# Mutating a minibinder against a bacterial MIP18 family-like protein

The starting design is a 66-residue minibinder that sits along a strand of its target, a bacterial MIP18 family-like domain-containing protein. All structures and binding outcomes here are computed predictions, not measurements.

Target sequence: MQFVEHVTVLRDCNAIVIPAGITVTLNKGREVVITQALGGSYTVNDNGQLLRVASQDADALGKADIAKNESKAEFGKENGVNLVRIYEQLSTCYDPEIPINIVELGLVYDVNCYELLDGRHHIRITMTLTSAGCGMGTVLAEDIREKCLNVPNVDVIEVIFVYDPPWEQDMMSEAAKLQLGLL

Starting binder: MSERLRRAWIRQSRRSLRHRRGDPVLIEERDNSVVFRLESGSRVEAELMTDPRLYGTGKYIRIHRL

Predicted starting complex, target first:
Amino acid sequence: MQFVEHVTVLRDCNAIVIPAGITVTLNKGREVVITQALGGSYTVNDNGQLLRVASQDADALGKADIAKNESKAEFGKENGVNLVRIYEQLSTCYDPEIPINIVELGLVYDVNCYELLDGRHHIRITMTLTSAGCGMGTVLAEDIREKCLNVPNVDVIEVIFVYDPPWEQDMMSEAAKLQLGLL
Amino acid sequence: MSERLRRAWIRQSRRSLRHRRGDPVLIEERDNSVVFRLESGSRVEAELMTDPRLYGTGKYIRIHRL
């Protein structure tokens, strides 16, 4: 999705420089242009520098955290963790360079739930990246953690990046390949 | 295994089963597992597992039907 929306930053927030993955502060009062808004997070252009603003900081751009509000509406319906809800949250997480969610890209290799001795649930998400040298892995992991912590009964989110097997374009869903013109 | 750890493990296993299966009855203790009988008559085994990468002590409970 491509659009142009001019906003003034309403409060200081952390942002991640694309593609290097370095954290900087996006200061209140800055005039920026939103160029991408997928999965509740935002890419902004700040005088030629591309920055990623996490969904938890969407209010700094005057936006609502849609993923958090949706998850809260379902809170308390089940005693365990619903893995379907986990995959729904993962489907709102996007690669910063490819506007396809990480589930459709085939980046998520496994999701496991562990019940700890104190009754808390630890979710382990095993996944990869489209490029092993990309500095955006920590940004993606934090987006995943934030969204999946909104799923009822989830207490700990562990994101593990693996590079064996390495990601290949054939791992994308048929729908994702069609959307990108690869079929 | 310490007695404190064993009691915590058995307590949490019983609590986990009680939410879904009624009042479980402990019928057997093994080295790394305990066996409960459910109100239905079914038997389940609750194993104490360790994965050092998990949060906290790295210990978790795995439950399966016998």

The binder's fourth strand pairs with the target through a backbone hydrogen bond from Ile61 to target Glu115. Gln12 and Ser16, on the binder's first helix, hydrogen-bond to the same glutamate. Binder Gln12, Leu48, Lys59 and Ile61 gather around target Leu117, while a binder loop lies across target Leu116, His122 and Arg124.

Each step mutates the baseline, the best binder so far, and is compared with it.

## 1. Leu48 to Val

Does the Leu48 to Val variant lose affinity for the target?

Prediction: Yes, affinity is lost. Leu48, on the third strand, rests against target Leu117, and the variant has no reliable pose. The shorter valine may fail to reach that leucine. The starting design remains the baseline.

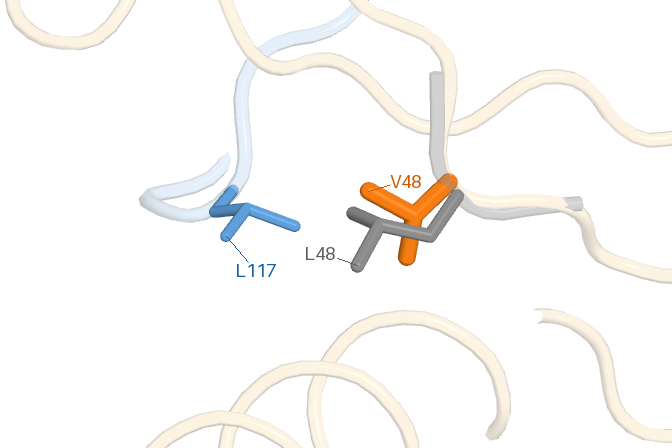
Leu48 to Val near target Leu117, with the old side chain gray, the new one orange and the target's residues blue. These views use one predicted model apiece and draw its polar contacts as dashes; the description keeps to bonds found in a majority of the models.

## 2. Leu5 to Asp and His19 to Arg

How does this pair change affinity?

Prediction: It probably leaves affinity about the same, so neither mutation is kept. Helix position 5 only grazes target Leu117, as either residue. His19 brushes target Asn79, whereas Arg19 forms a salt bridge with target Glu115. Meanwhile binder Gln12 stops packing against target Leu117, which may offset the new charge pair.

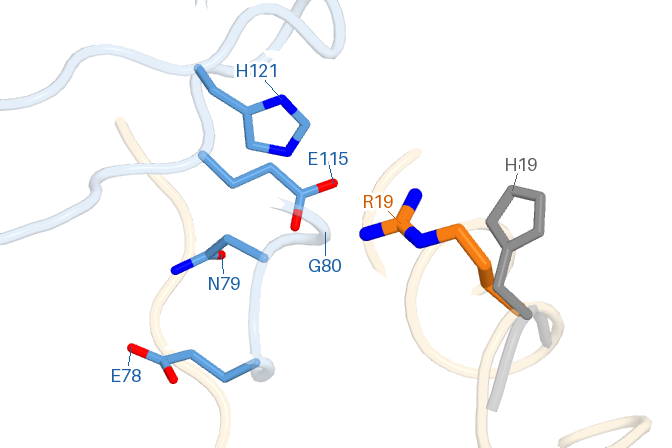
His19 to Arg near target Glu78, Asn79 and Glu115.

## 3. Leu5 to Asp and Tyr55 to Ala

Do these mutations impair binding?

Prediction: No; binding is left about intact, and the baseline stands. In the loop, Ala55 gives up tyrosine's contacts with target Leu116 and Arg120, but keeps the backbone hydrogen bond to target His122 and still touches target Val156. Asp5 remains peripheral. Binder Trp9 picks up target Leu117 as Gln12 leaves target Gly119. The tyrosine ring seems dispensable in this combination.

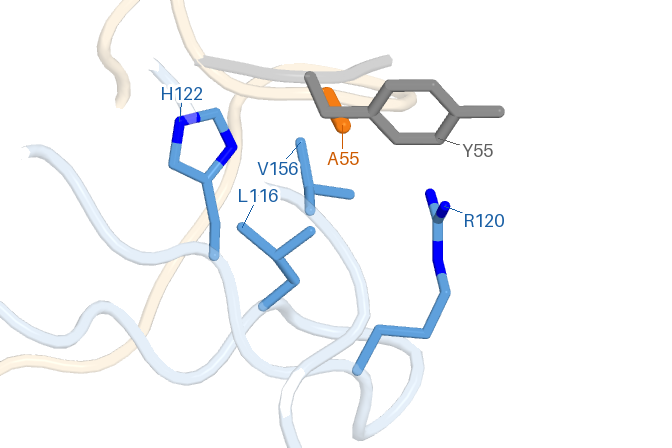
Tyr55 to Ala with target Leu116, Arg120, His122 and Val156.

## 4. Gln12 to Lys

Does the Gln12 to Lys variant lose affinity?

Prediction: Yes, and it is set aside. From the helix, Gln12 hydrogen-bonds to target Glu115 and fits against target Leu117 and Gly119. Lysine could in principle pair with the glutamate, yet the variant cannot be placed confidently, suggesting that the amide's fit matters more than complementary charge.

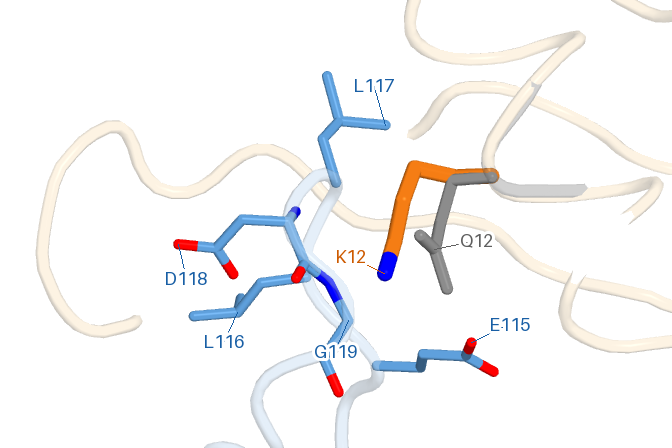
Gln12 to Lys beside target Glu115, Leu117 and Gly119.

## 5. Arg53 to His and Leu54 to Gln

How do these loop mutations change affinity?

Prediction: They probably lower it, and both are dropped. Histidine should ease the repulsion between binder Arg53 and target Arg124, but glutamine puts a polar group where Leu54 nestles among target Tyr114, Leu116 and His122. Lost hydrophobic packing is a plausible cause, though the pose is uncertain and neither mutation is tested alone.

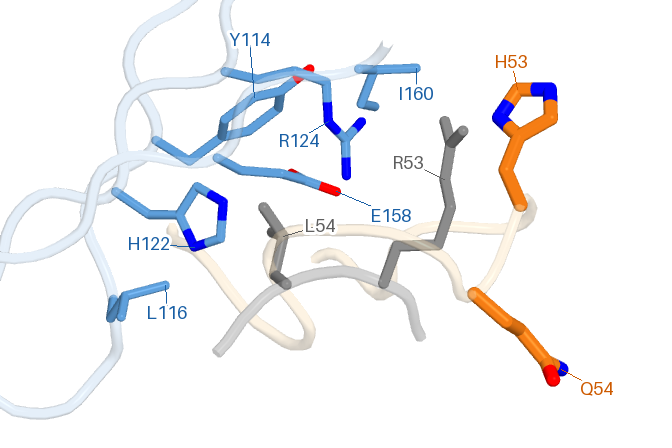
Arg53 to His and Leu54 to Gln near target Tyr114, Leu116, His122 and Arg124.

## 6. Asp51 to Tyr and Leu54 to Ser

Does this pair impair binding?

Prediction: Yes, binding is impaired, so the baseline holds. Tyrosine cannot replace the salt bridge from loop residue Asp51 to target Arg124, and serine lacks Leu54's hydrophobic bulk. No dependable complex emerges, and either loss could be responsible.

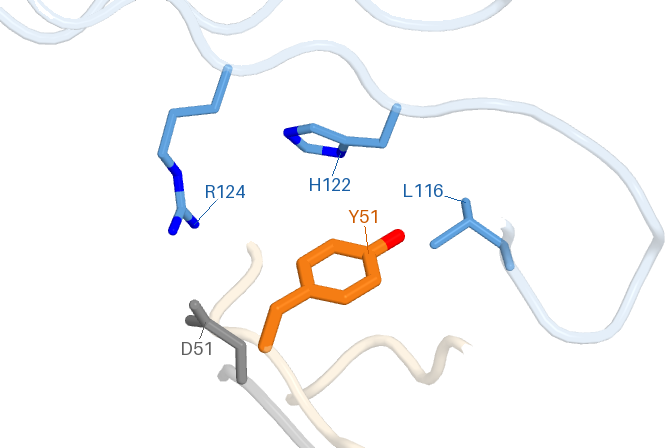
Asp51 to Tyr near target Leu116, His122 and Arg124.

## 7. Ile61 to Tyr

Does the Ile61 to Tyr variant lose affinity?

Prediction: Yes, affinity is lost, and isoleucine stays. Ile61 pairs its backbone with target Glu115 and lays its side chain against target Leu117. The variant's placement is unresolved, but a large ring may crowd the junction of the two strands.

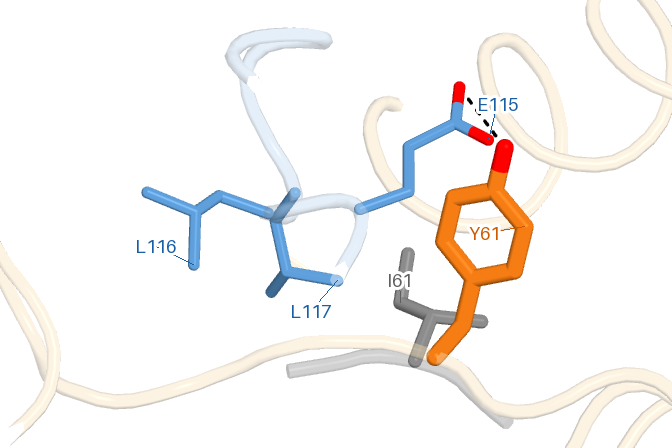
Ile61 to Tyr beside target Glu115, Leu116 and Leu117.

## 8. Tyr55 to Trp and Tyr60 to Met

How does replacing these tyrosines change affinity?

Prediction: It probably lowers it, so both tyrosines remain. Tyr60, on the fourth strand, covers target Tyr114 and Leu116. Flexible methionine may cover them less well, or tryptophan may be too bulky in the loop. Without a trustworthy pose, both explanations stay open.

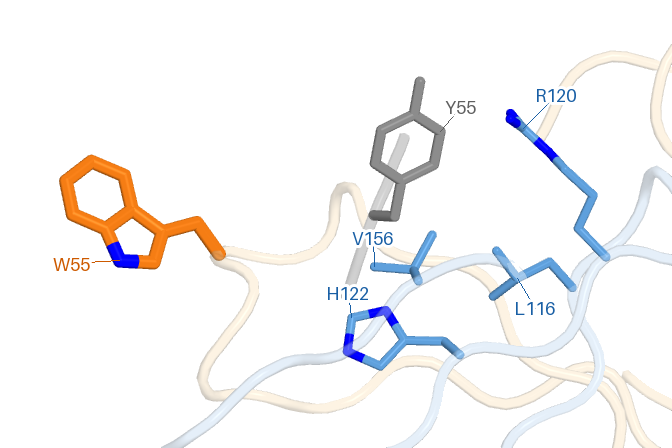
Tyr55 to Trp with target Leu116, Arg120, His122 and Val156.

## 9. Leu48 to Ile and Tyr55 to Leu

Do these mutations impair binding?

Prediction: Yes, and neither is carried forward. The variant finds no clear placement. Isoleucine, like valine in step 1, branches close to the backbone, a shape that may meet target Leu117 poorly from position 48. The loop's new leucine could also contribute.

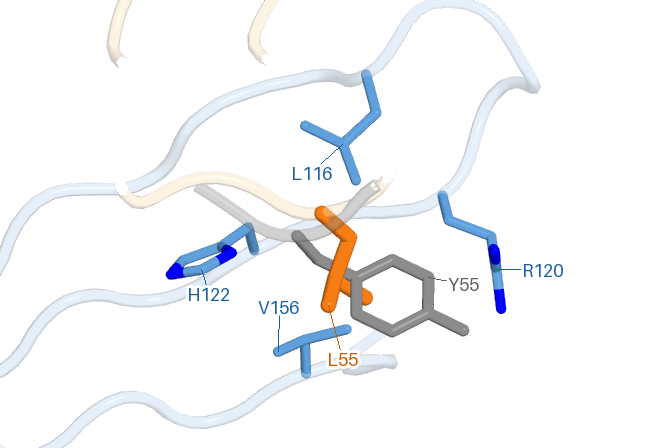
Tyr55 to Leu with target Leu116, Arg120, His122 and Val156.

## 10. Leu5 to Met

Does the Leu5 to Met variant lose affinity?

Prediction: Yes, affinity is lost, and the baseline is unchanged. Leu5 only skims target Leu117, yet methionine leaves the pose in doubt. The contacts do not explain this, especially as aspartate is tolerated here in steps 2 and 3.

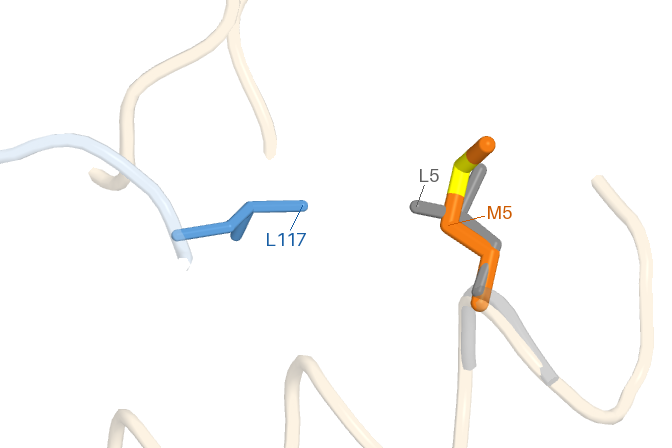
Leu5 to Met near target Leu117.

## 11. Arg53 to His and Lys59 to Ile

How does this pair change affinity?

Prediction: It probably lowers it and is discarded. Lys59, on the fourth strand, leans on target Leu117, perhaps in a way the shorter isoleucine cannot. However, the variant has no convincing pose, and Arg53 to His also appears in step 5, so either mutation may be costly.

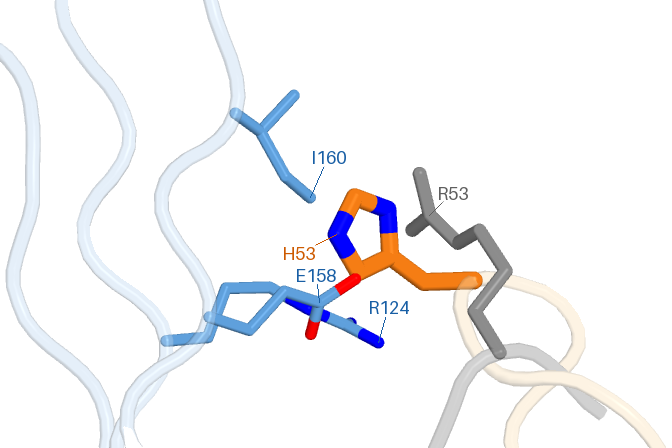
Arg53 to His near target Arg124, Glu158 and Ile160.

## 12. Ile63 to Tyr

Does Ile63 to Tyr impair binding?

Prediction: No, it improves binding. Ile63, on the fourth strand, makes no lasting contact with the target. Tyrosine lies against target Glu115 and hydrogen-bonds to it, probably because its long ring carries a hydroxyl within reach of the carboxylate. This variant becomes the baseline.

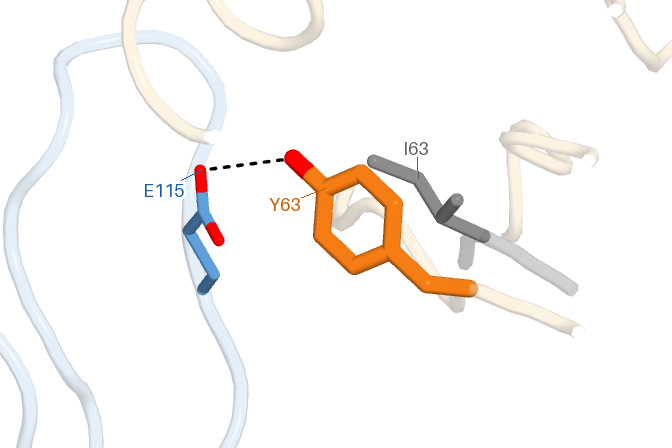
Ile63 to Tyr beside target Glu115.

## 13. Tyr63 to Phe

Does the Tyr63 to Phe variant lose affinity?

Prediction: Yes, affinity is lost. Removing just the hydroxyl eliminates the hydrogen bond and leaves the ring scarcely touching target Glu115. That points to the hydroxyl as an important part of tyrosine's contribution. Tyr63 is retained.

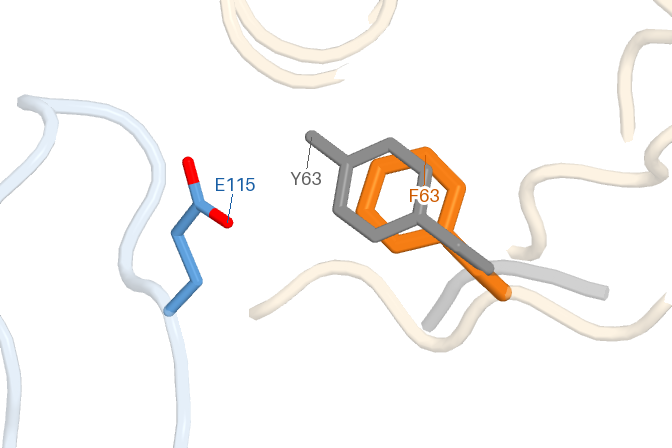
Tyr63 to Phe beside target Glu115.

## 14. Tyr63 to Asn

How does Tyr63 to Asn change affinity?

Prediction: It probably lowers it sharply, so Tyr63 stays. The variant cannot be positioned reliably. Asparagine can donate a hydrogen bond, but it is likely too short to reach target Glu115 and has no ring to lay against it.

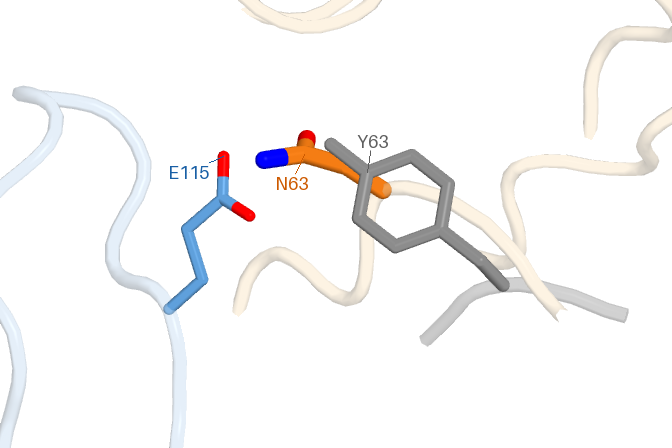
Tyr63 to Asn beside target Glu115.

## 15. Gln12 to His and Tyr55 to Asp

Do these mutations impair binding?

Prediction: Yes, severely, and both are rejected. Histidine may not reproduce Gln12's hydrogen bond to target Glu115, while aspartate would bring a charge beside the target's hydrophobic Leu116 and Val156. No firm pose is available, and the two effects cannot be separated.

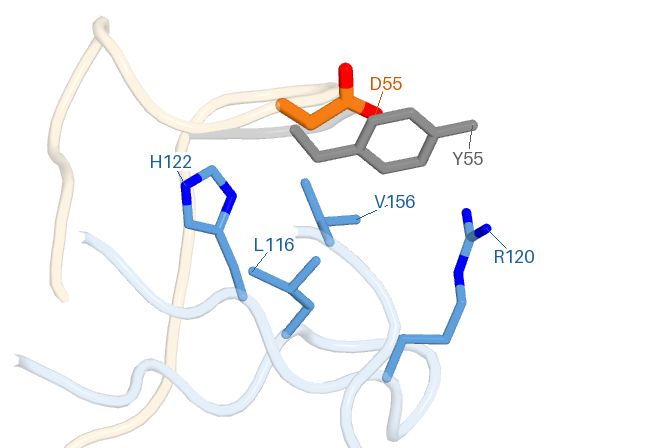
Tyr55 to Asp with target Leu116, Arg120, His122 and Val156.

## 16. His19 to Arg and Arg21 to Tyr

Does this helix variant lose affinity?

Prediction: No, it gains affinity and becomes the baseline. His19 lightly touches target Lys77 and Glu78, but Arg19 holds no steady contact, nor does either residue at position 21. Elsewhere, binder Leu5 and Trp9 now settle against target Leu117. The benefit may therefore be indirect, through the seating of the helix, and cannot be assigned to either mutation.

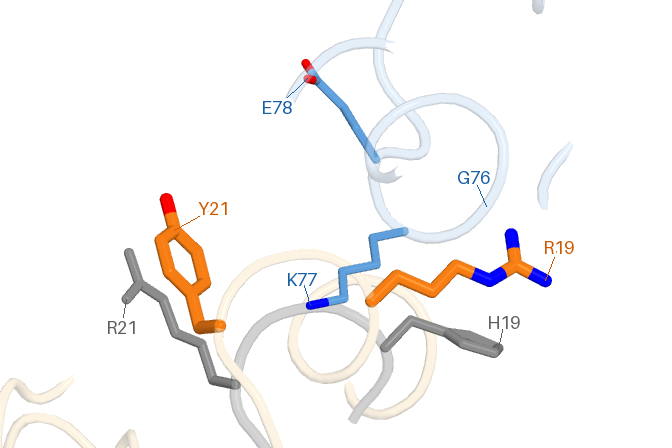
His19 to Arg and Arg21 to Tyr, with target Gly76, Lys77 and Glu78.

## 17. Trp9 to Leu and Tyr55 to Ala

How does this pair change affinity?

Prediction: It probably raises it, and both mutations join the baseline. Leu9 keeps the helix's contact with target Leu117. Ala55 loses target Leu116 and Arg120 but retains Val156 and the backbone hydrogen bond to His122.

The pose also shifts. Binder Lys59 gains a backbone hydrogen bond with target Leu117, Ala8 meets that leucine as Leu5 leaves it, and Arg19 reaches target Asn79. Together, the smaller side chains may let the strands pair more fully.

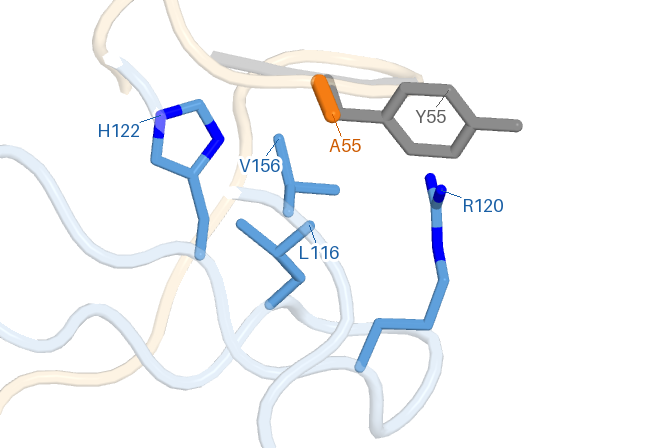
Tyr55 to Ala with target Leu116, Arg120, His122 and Val156.

## 18. Arg19 to Ser and Asp51 to Gln

Do these mutations impair binding?

Prediction: Yes, binding is impaired, and neither is kept. Ser19 hardly reaches target Asn79, and neutral Gln51 touches target Arg124 without a salt bridge. Binder Lys59 loses its backbone bond to target Leu117, and Tyr60 leaves target Leu116. A new hydrogen bond from binder Arg20 to the backbone of target Ala37 apparently does not compensate.

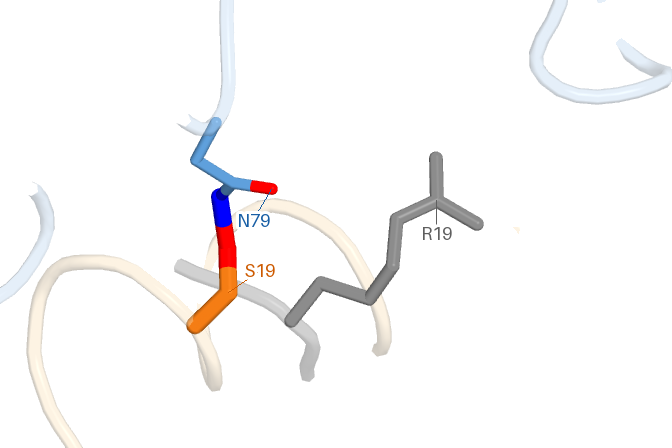
Arg19 to Ser near target Asn79.

## What this target wants from a binder

The best design comes from step 17 and is predicted to bind far better than the start. It carries Trp9 to Leu, His19 to Arg, Arg21 to Tyr, Tyr55 to Ala and Ile63 to Tyr.

Final binder: MSERLRRALIRQSRRSLRRRYGDPVLIEERDNSVVFRLESGSRVEAELMTDPRLAGTGKYIRYHRL

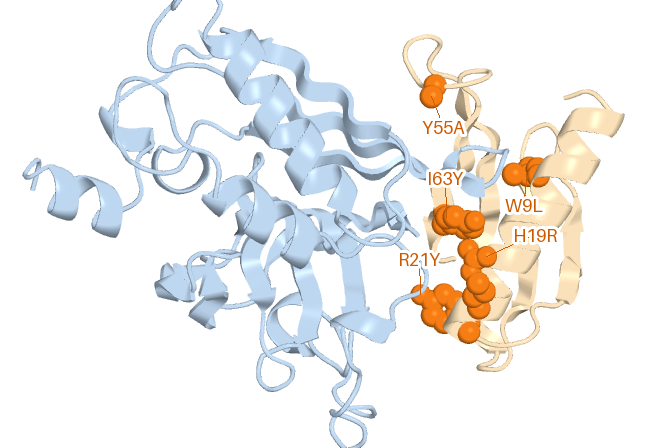
The final complex, with the target pale blue, the binder pale orange and side chains that differ from the start as orange spheres.

The predictions favor a binder strand whose backbone pairs with target Leu117 and Glu115 through positions 59 and 61. They also favor hydrogen-bond donors around that glutamate: binder Gln12, Ser16 and Tyr63, the last apparently needing both its reach and its hydroxyl.

Around target Leu117, the preferred surface is aliphatic, supplied by binder Ala8, Leu9, Leu48, Ile61 and the long side chain of Lys59. Binder Leu54 and Tyr60 cover target Tyr114 and Leu116. Alanine suffices at position 55, where the hydrogen bond to target His122 comes from the backbone. Salt bridges join binder Asp51 to target Arg124 and binder Arg20 to target Glu78, though Arg20 is never varied.

Single mutations argue against Met5, Lys12, Val48, Tyr61, Phe63 and Asn63 in the binder. Less certainly, because the mutations come in pairs, the predictions disfavor a neutral residue at 51, histidine at 53, polar residues at 54, and tryptophan, leucine or aspartate at 55.